Scientist: What is the target, and where does the binder sit on it?

Colleague: It is SepF, a bacterial cell division protein, here from Synechococcales. The binder, a nanobody, is modelled against a helical surface and the neighbouring strands and loop. All structures and binding changes are computed predictions, with no measurement to confirm them.

Scientist: The target sequence is MFASQYSPLEIVLLKPERIEEMEQAVQWLQRHSTVVVDMALLDDSNAQRFIDFLSGAVWSLDGSIQRVSDEVIVAAPMAIRLTSGSEAETEI

The starting nanobody is QLQLVESGGGLVQAGGSLRLSCTASGSISVGGWFRQGPGKEREFVAYISIYTGVKYYADSVKGRFTISRDNAKNTLYLQMNSLKSEDTAVYYCAAAPSYYSGNRVWGKGTRVTVSS

Backbone model:
Amino acid sequence: MFASQYSPLEIVLLKPERIEEMEQAVQWLQRHSTVVVDMALLDDSNAQRFIDFLSGAVWSLDGSIQRVSDEVIVAAPMAIRLTSGSEAETEI
Amino acid sequence: QLQLVESGGGLVQAGGSLRLSCTASGSISVGGWFRQGPGKEREFVAYISIYTGVKYYADSVKGRFTISRDNAKNTLYLQMNSLKSEDTAVYYCAAAPSYYSGNRVWGKGTRVTVSS
Repeated sequence: MFASQYSPLEIVLLKPERIEEMEQAVQWLQRHSTVVVDMALLDDSNAQRFIDFLSGAVWSLDGSIQRVSDEVIVAAPMAIRLTSGSEAETEI
Repeated sequence: QLQLVESGGGLVQAGGSLRLSCTASGSISVGGWFRQGPGKEREFVAYISIYTGVKYYADSVKGRFTISRDNAKNTLYLQMNSLKSEDTAVYYCAAAPSYYSGNRVWGKGTRVTVSS
């Protein structure tokens, strides 16, 4: 059995230009979508506010949030486990 | 390292009000309240972001509870109005120095009992 539809399992890619777009990011997360946010178009102050807001949504939903780089974060609902792909080796 | 101390719990009549406090020993970025009632799992109550002041509430307390912060005192508050018997629980403060869920620290809790 394949061809099953996983709705609303989506990964939503966002590149906000204004801080007000953080509400839309939270709405996607509340709909059980994973949100990837590229904050390159926000200044540092607004990027921090964006992260604060999204973190609150994660807390309320018992989800996960992870920074990918200085400008990119990923937030996921409880059903989606975020895992870092770095440094899994025991003997390197 | 980061320590949280809750206070303000007690016995209150249904319909009454109570204010909980949580003082942090260090810097936090986010904070909130959870509760665990008799025979229940711990549940989310409220959240506040320190920078933006953004707040979230569980549906069961929306309109009755208000979370706030006093930056000068490094203290979070939970104002609980129109209390009901089902609000009886141990209330736990939680806070994190960063926004990632793995760094959350918990207080020891303060008991709230709502009587008829």

Numbering runs sequentially along each chain, without an antibody scheme. Mutations are always in the nanobody, and each design builds on the best so far, the template. What does S49Y do?

Colleague: S49 hydrogen-bonds to SepF's D52. Tyrosine there brings a large predicted loss, and no reliable complex emerges. The ring probably cannot fit where the small hydroxyl sits.

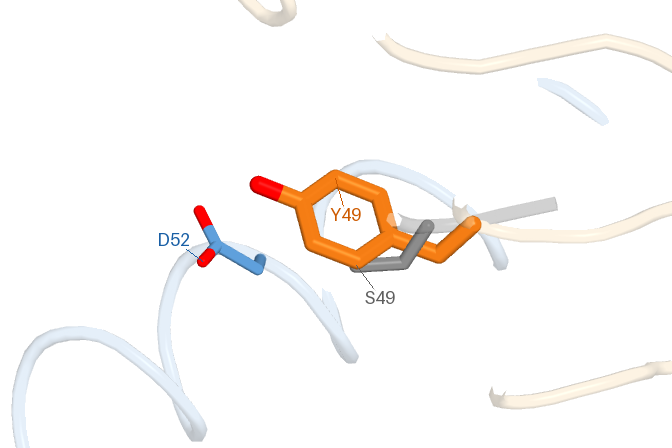
S49Y beside target D52, with the old side chain gray, the new one orange and target residues blue. These views use one predicted model apiece and draw its polar contacts as dashes; only those that persist from model to model count as bonds in the text.

Scientist: And Y47D?

Colleague: Y47 lies against target S55, G56 and W59 and hydrogen-bonds to the backbone of D52. The design ranks far lower, and its placement is uncertain. Aspartate is likely too short and too charged to cover this stretch of helix.

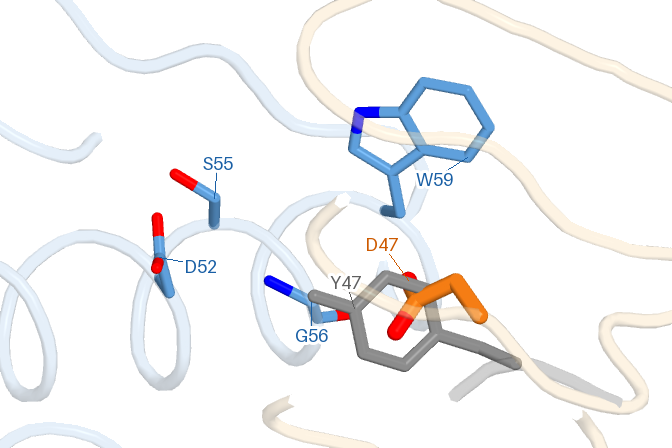
Y47D with target D52, S55, G56 and W59.

Scientist: What about Y47E with A95G?

Colleague: That replaces the same tyrosine, plus an alanine that grazes target W59. Predicted affinity is far lower, with no dependable binding geometry. Losing the ring is a plausible cause, though glycine may also loosen the binder's loop.

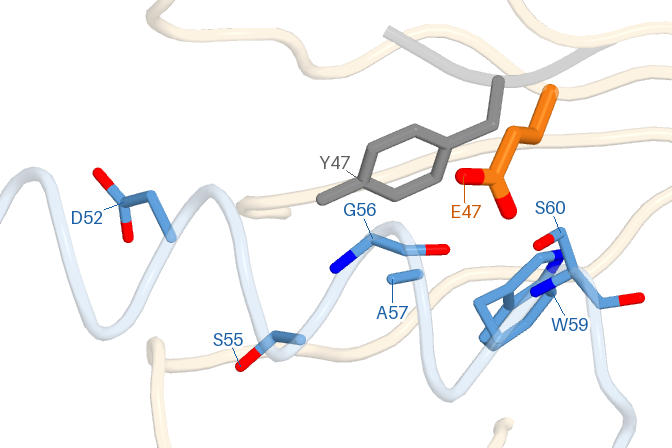
Y47E near target D52, S55, G56 and W59.

Scientist: How about S101R and R104I together?

Colleague: S101 only brushes target G63, while R104 rests on target W59. The pair gives a large predicted loss and no trustworthy structure. Crowding at 101 or lost packing at 104 could be responsible.

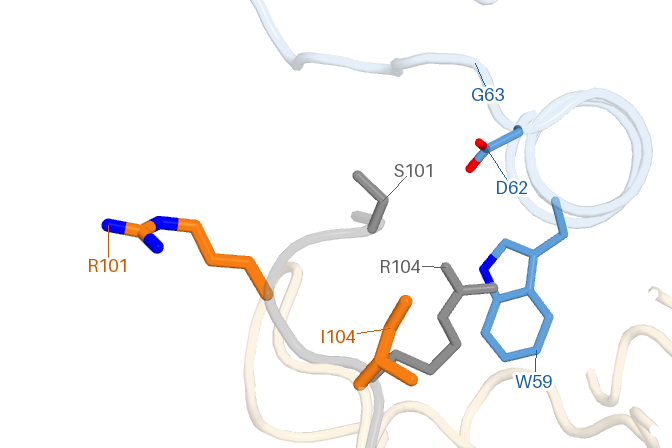
S101R and R104I laid onto the template's pose, with target W59, D62 and G63.

Scientist: What happens with Y99W?

Colleague: Y99 hydrogen-bonds to target Q48 and D52 and touches I51. This design ranks far higher and becomes the template. Tryptophan gives up those bonds but spans target I51, I65, Q66, R67 and I73, and binder S101 now pairs backbone to backbone with I65. Fuller engagement of this partly hydrophobic strand surface probably explains the gain.

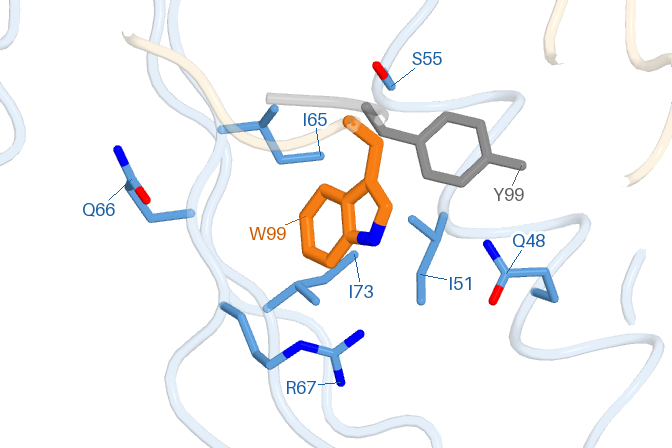
Y99W among target I51, I65, Q66, R67 and I73.

Scientist: What if V30E is combined with S101N?

Colleague: V30 contacts target W59, and S101 touches target S64 and hydrogen-bonds with I65 and Q66. Predicted affinity is lower. The nanobody shifts, and although E30 hydrogen-bonds to W59, N101 merely skims Q66. The lost strand pairing may outweigh the new bond, but the two mutations cannot be separated.

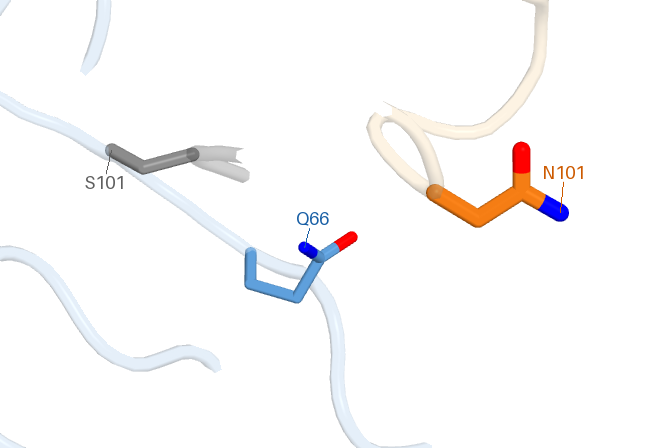
S101N beside target Q66, with the old binder laid onto the new pose.

Scientist: And S49N?

Colleague: This replaces the serine bonded to target D52. The predicted loss is large, and the complex cannot be placed reliably. Asparagine can hydrogen-bond too, so, taken with tyrosine, this suggests that serine's size and geometry matter.

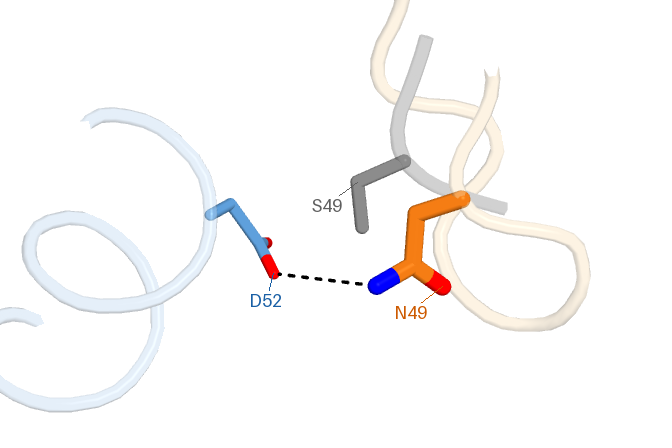
S49N next to target D52.

Scientist: How do V30I and V54I fare together?

Colleague: V30 meets target W59, and V54 meets target D52 and F53. The ranking hardly moves, so the template stays. Both isoleucines keep those contacts and I54 adds target R49, but binder S101 loses its strand pairing. These changes may cancel.

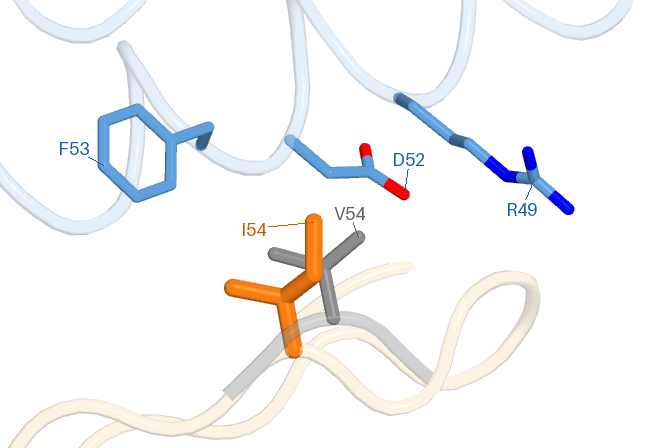
V54I with target R49, D52 and F53.

Scientist: What about T52S with K55T?

Colleague: T52 sits against target Q48, R49 and D52, hydrogen-bonding to the last, while K55 has no lasting contact. Predicted affinity is about the same, and neither mutation is kept. Serine retains the bond without the packing, and T55 stays clear of SepF, so the hydroxyl at 52 may matter more than the methyl.

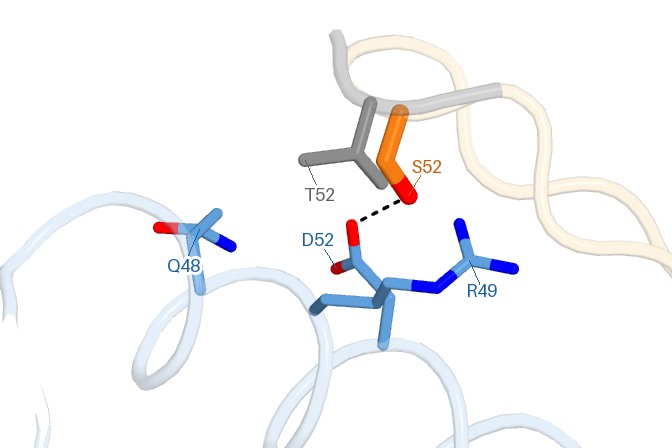
T52S with target Q48, R49 and D52.

Scientist: What does Y100F do?

Colleague: In this template Y100 leans on target Q66. The design ranks lower. Phenylalanine contacts target I51 instead, and binder W99 loses its hold on Q66 and R67. A polar tip at 100 may help keep the loop arranged along the strand.

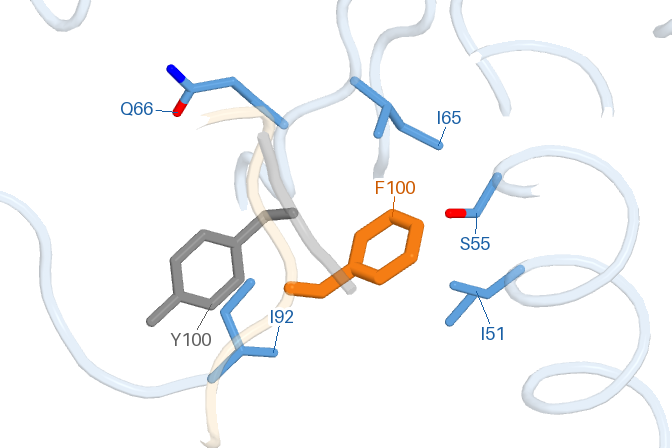
Y100F near target I51, S55, I65 and Q66.

Scientist: And A94L plus S101G?

Colleague: A94 touches target W59, and S101 binds along target S64 to Q66. A large predicted loss follows, with no convincing complex. Leucine may crowd W59, while glycine removes a hydroxyl and adds flexibility; either could contribute.

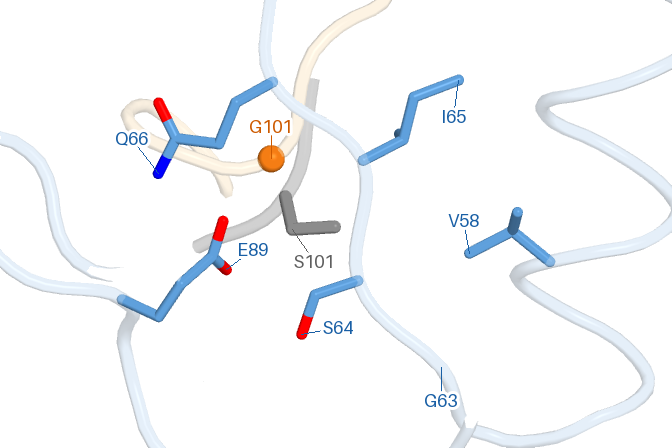
S101G near target S64, I65 and Q66.

Scientist: How about V54R with A95L?

Colleague: V54 lies on target D52 and F53, and A95 is at the fringe of target W59. This design ranks far lower, and its binding geometry is unresolved. Both replacements are bulkier, so crowding is possible, but there are no contacts to confirm it.

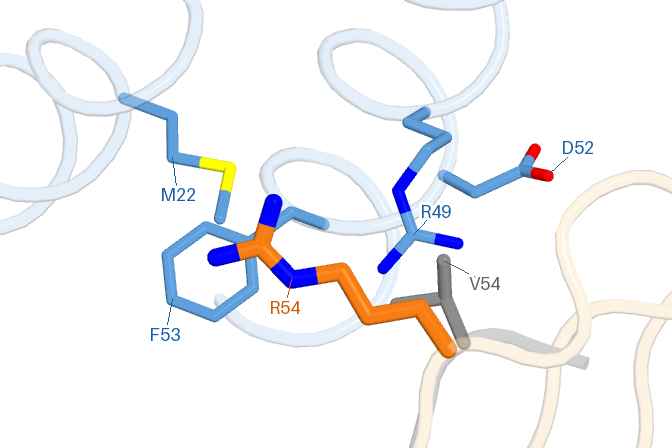
V54R laid onto the template's pose, with target M22, R49, D52 and F53.

Scientist: What happens with W99Q?

Colleague: W99 covers target I51, I65, Q66, R67 and I73. Predicted affinity is essentially unchanged, and the template keeps tryptophan. Glutamine touches I51 and hydrogen-bonds to target D52 and, through its backbone, S55. Meanwhile binder Y100 picks up I51, I65 and R67, so a neighbour can apparently take over covering that patch.

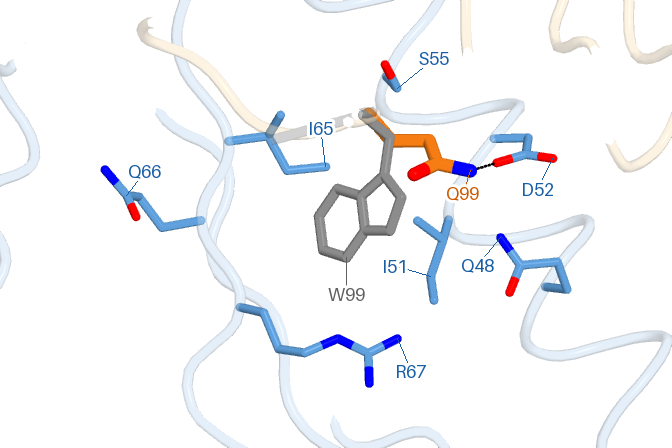
W99Q among target I51, D52, S55, I65 and R67.

Scientist: And V30I alone?

Colleague: The valine rests on target W59. Here the predicted loss is large. Isoleucine still reaches W59, but the nanobody shifts and binder S101 loses its backbone pairing with target I65. The extra bulk may push the binder out of position, which V54I seems to offset in the earlier pair.

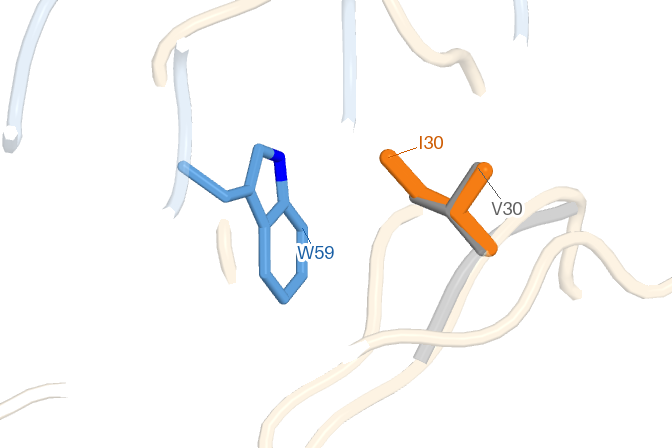
V30I beside target W59.

Scientist: What about V30A with K55T?

Colleague: Again V30 contacts target W59, and K55 has no stable partner. The result is a predicted gain, and both mutations enter the template. A30 only grazes W59, and T55 remains free. Binder F34 reaches target D62 and binder R42 forms a salt bridge with it, though binder S49 loses its hydrogen bond and V54 its packing. Less bulk at 30 may let the nanobody settle differently, but neither mutation is tested alone.

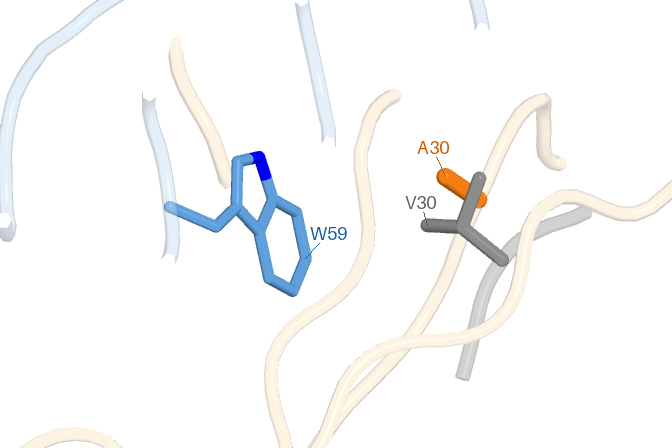
V30A beside target W59.

Scientist: What does Y100E do?

Colleague: Y100 now touches target I51 and S55, hydrogen-bonds to D52 and pairs with the backbone of R67. The design ranks about level, so tyrosine stays. Glutamate lies against target Q66, and binder S49 and V54 regain their contacts while F34 and R42 lose target D62. It looks like an even trade.

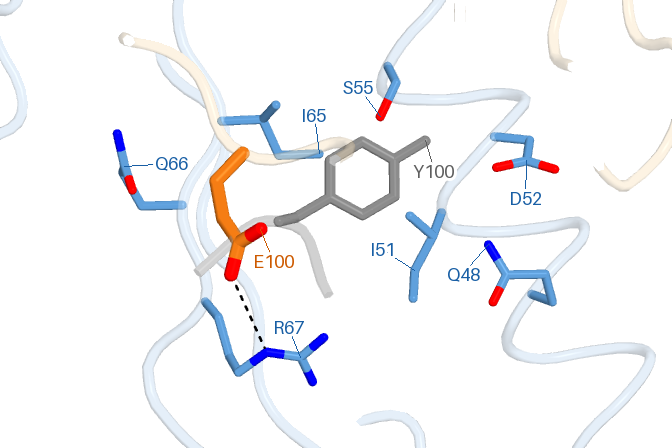
Y100E with target I51, D52, S55, Q66 and R67.

Scientist: And S29Y with Y100Q?

Colleague: S29 makes no consistent contact, and Y100 engages target I51, D52, S55 and R67. Predicted affinity is higher, making this the template. Y29 hydrogen-bonds to target Q48 and D52, while Q100 lies along Q66 and R67 and bonds to the latter's backbone. Binder S49 regains its bond to D52, though F34 and R42 let go of target D62. The two mutations may divide helix and strand between them, but their separate contributions are unknown.

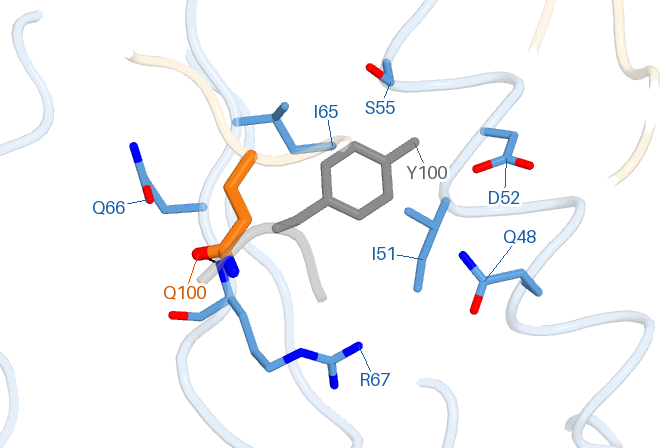
Y100Q with target I51, D52, S55, Q66 and R67.

Scientist: How does Y47K fare?

Colleague: Y47 still covers target S55, G56 and W59 and bonds to the D52 backbone. With lysine the design ranks far lower and has no reliable placement. Both charges fare badly here, suggesting that this surface prefers a broad, neutral ring.

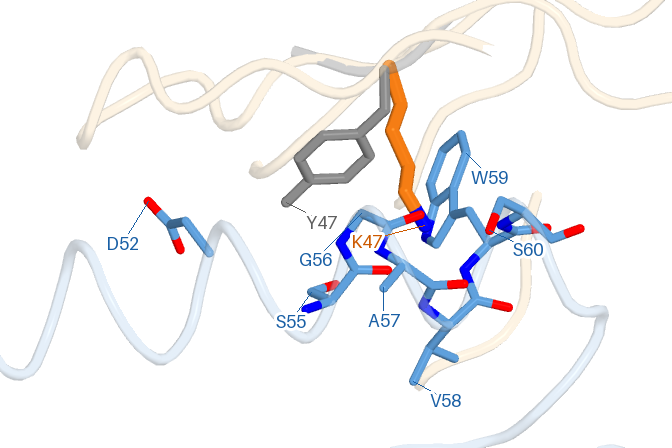
Y47K laid onto the template's pose, near target D52, S55, G56 and W59.

Scientist: Which design is best overall?

Colleague: The one carrying S29Y, V30A, K55T, Y99W and Y100Q. It ranks far higher than the start, and its interface is predicted with confidence. Its sequence is QLQLVESGGGLVQAGGSLRLSCTASGSIYAGGWFRQGPGKEREFVAYISIYTGVTYYADSVKGRFTISRDNAKNTLYLQMNSLKSEDTAVYYCAAAPSWQSGNRVWGKGTRVTVSS

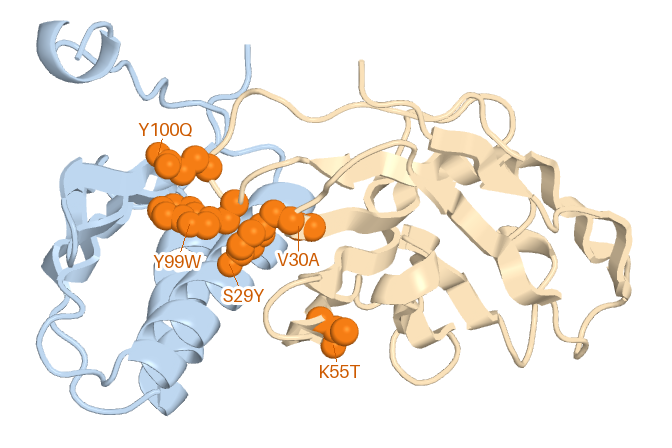
The final complex, with SepF pale blue, the nanobody pale orange and side chains that differ from the start as orange spheres.

Scientist: So what does SepF want from a binder?

Colleague: On the helix, the predictions favor tyrosine at binder position 47 and hydroxyl groups around target D52, supplied by binder Y29, S49 and T52, where serine also appears tolerated. Binder V54 and Y56 cover target F53. Target W59 is surrounded by binder F34, F44, Y47, A94 and R104, with a small residue at 30.

Along the strands, they favor a binder loop that covers target I51 and I65, with tryptophan at 99 or glutamine helped by Y100. A polar side chain suits 100, and serine at 101 pairs with the target backbone.

They argue against a charge at binder position 47, enlarging 49, phenylalanine at 100 and isoleucine alone at 30. Arginine at 54, leucine at 94 or 95, and replacing S101 or R104 also look risky, though that evidence comes only from paired mutations.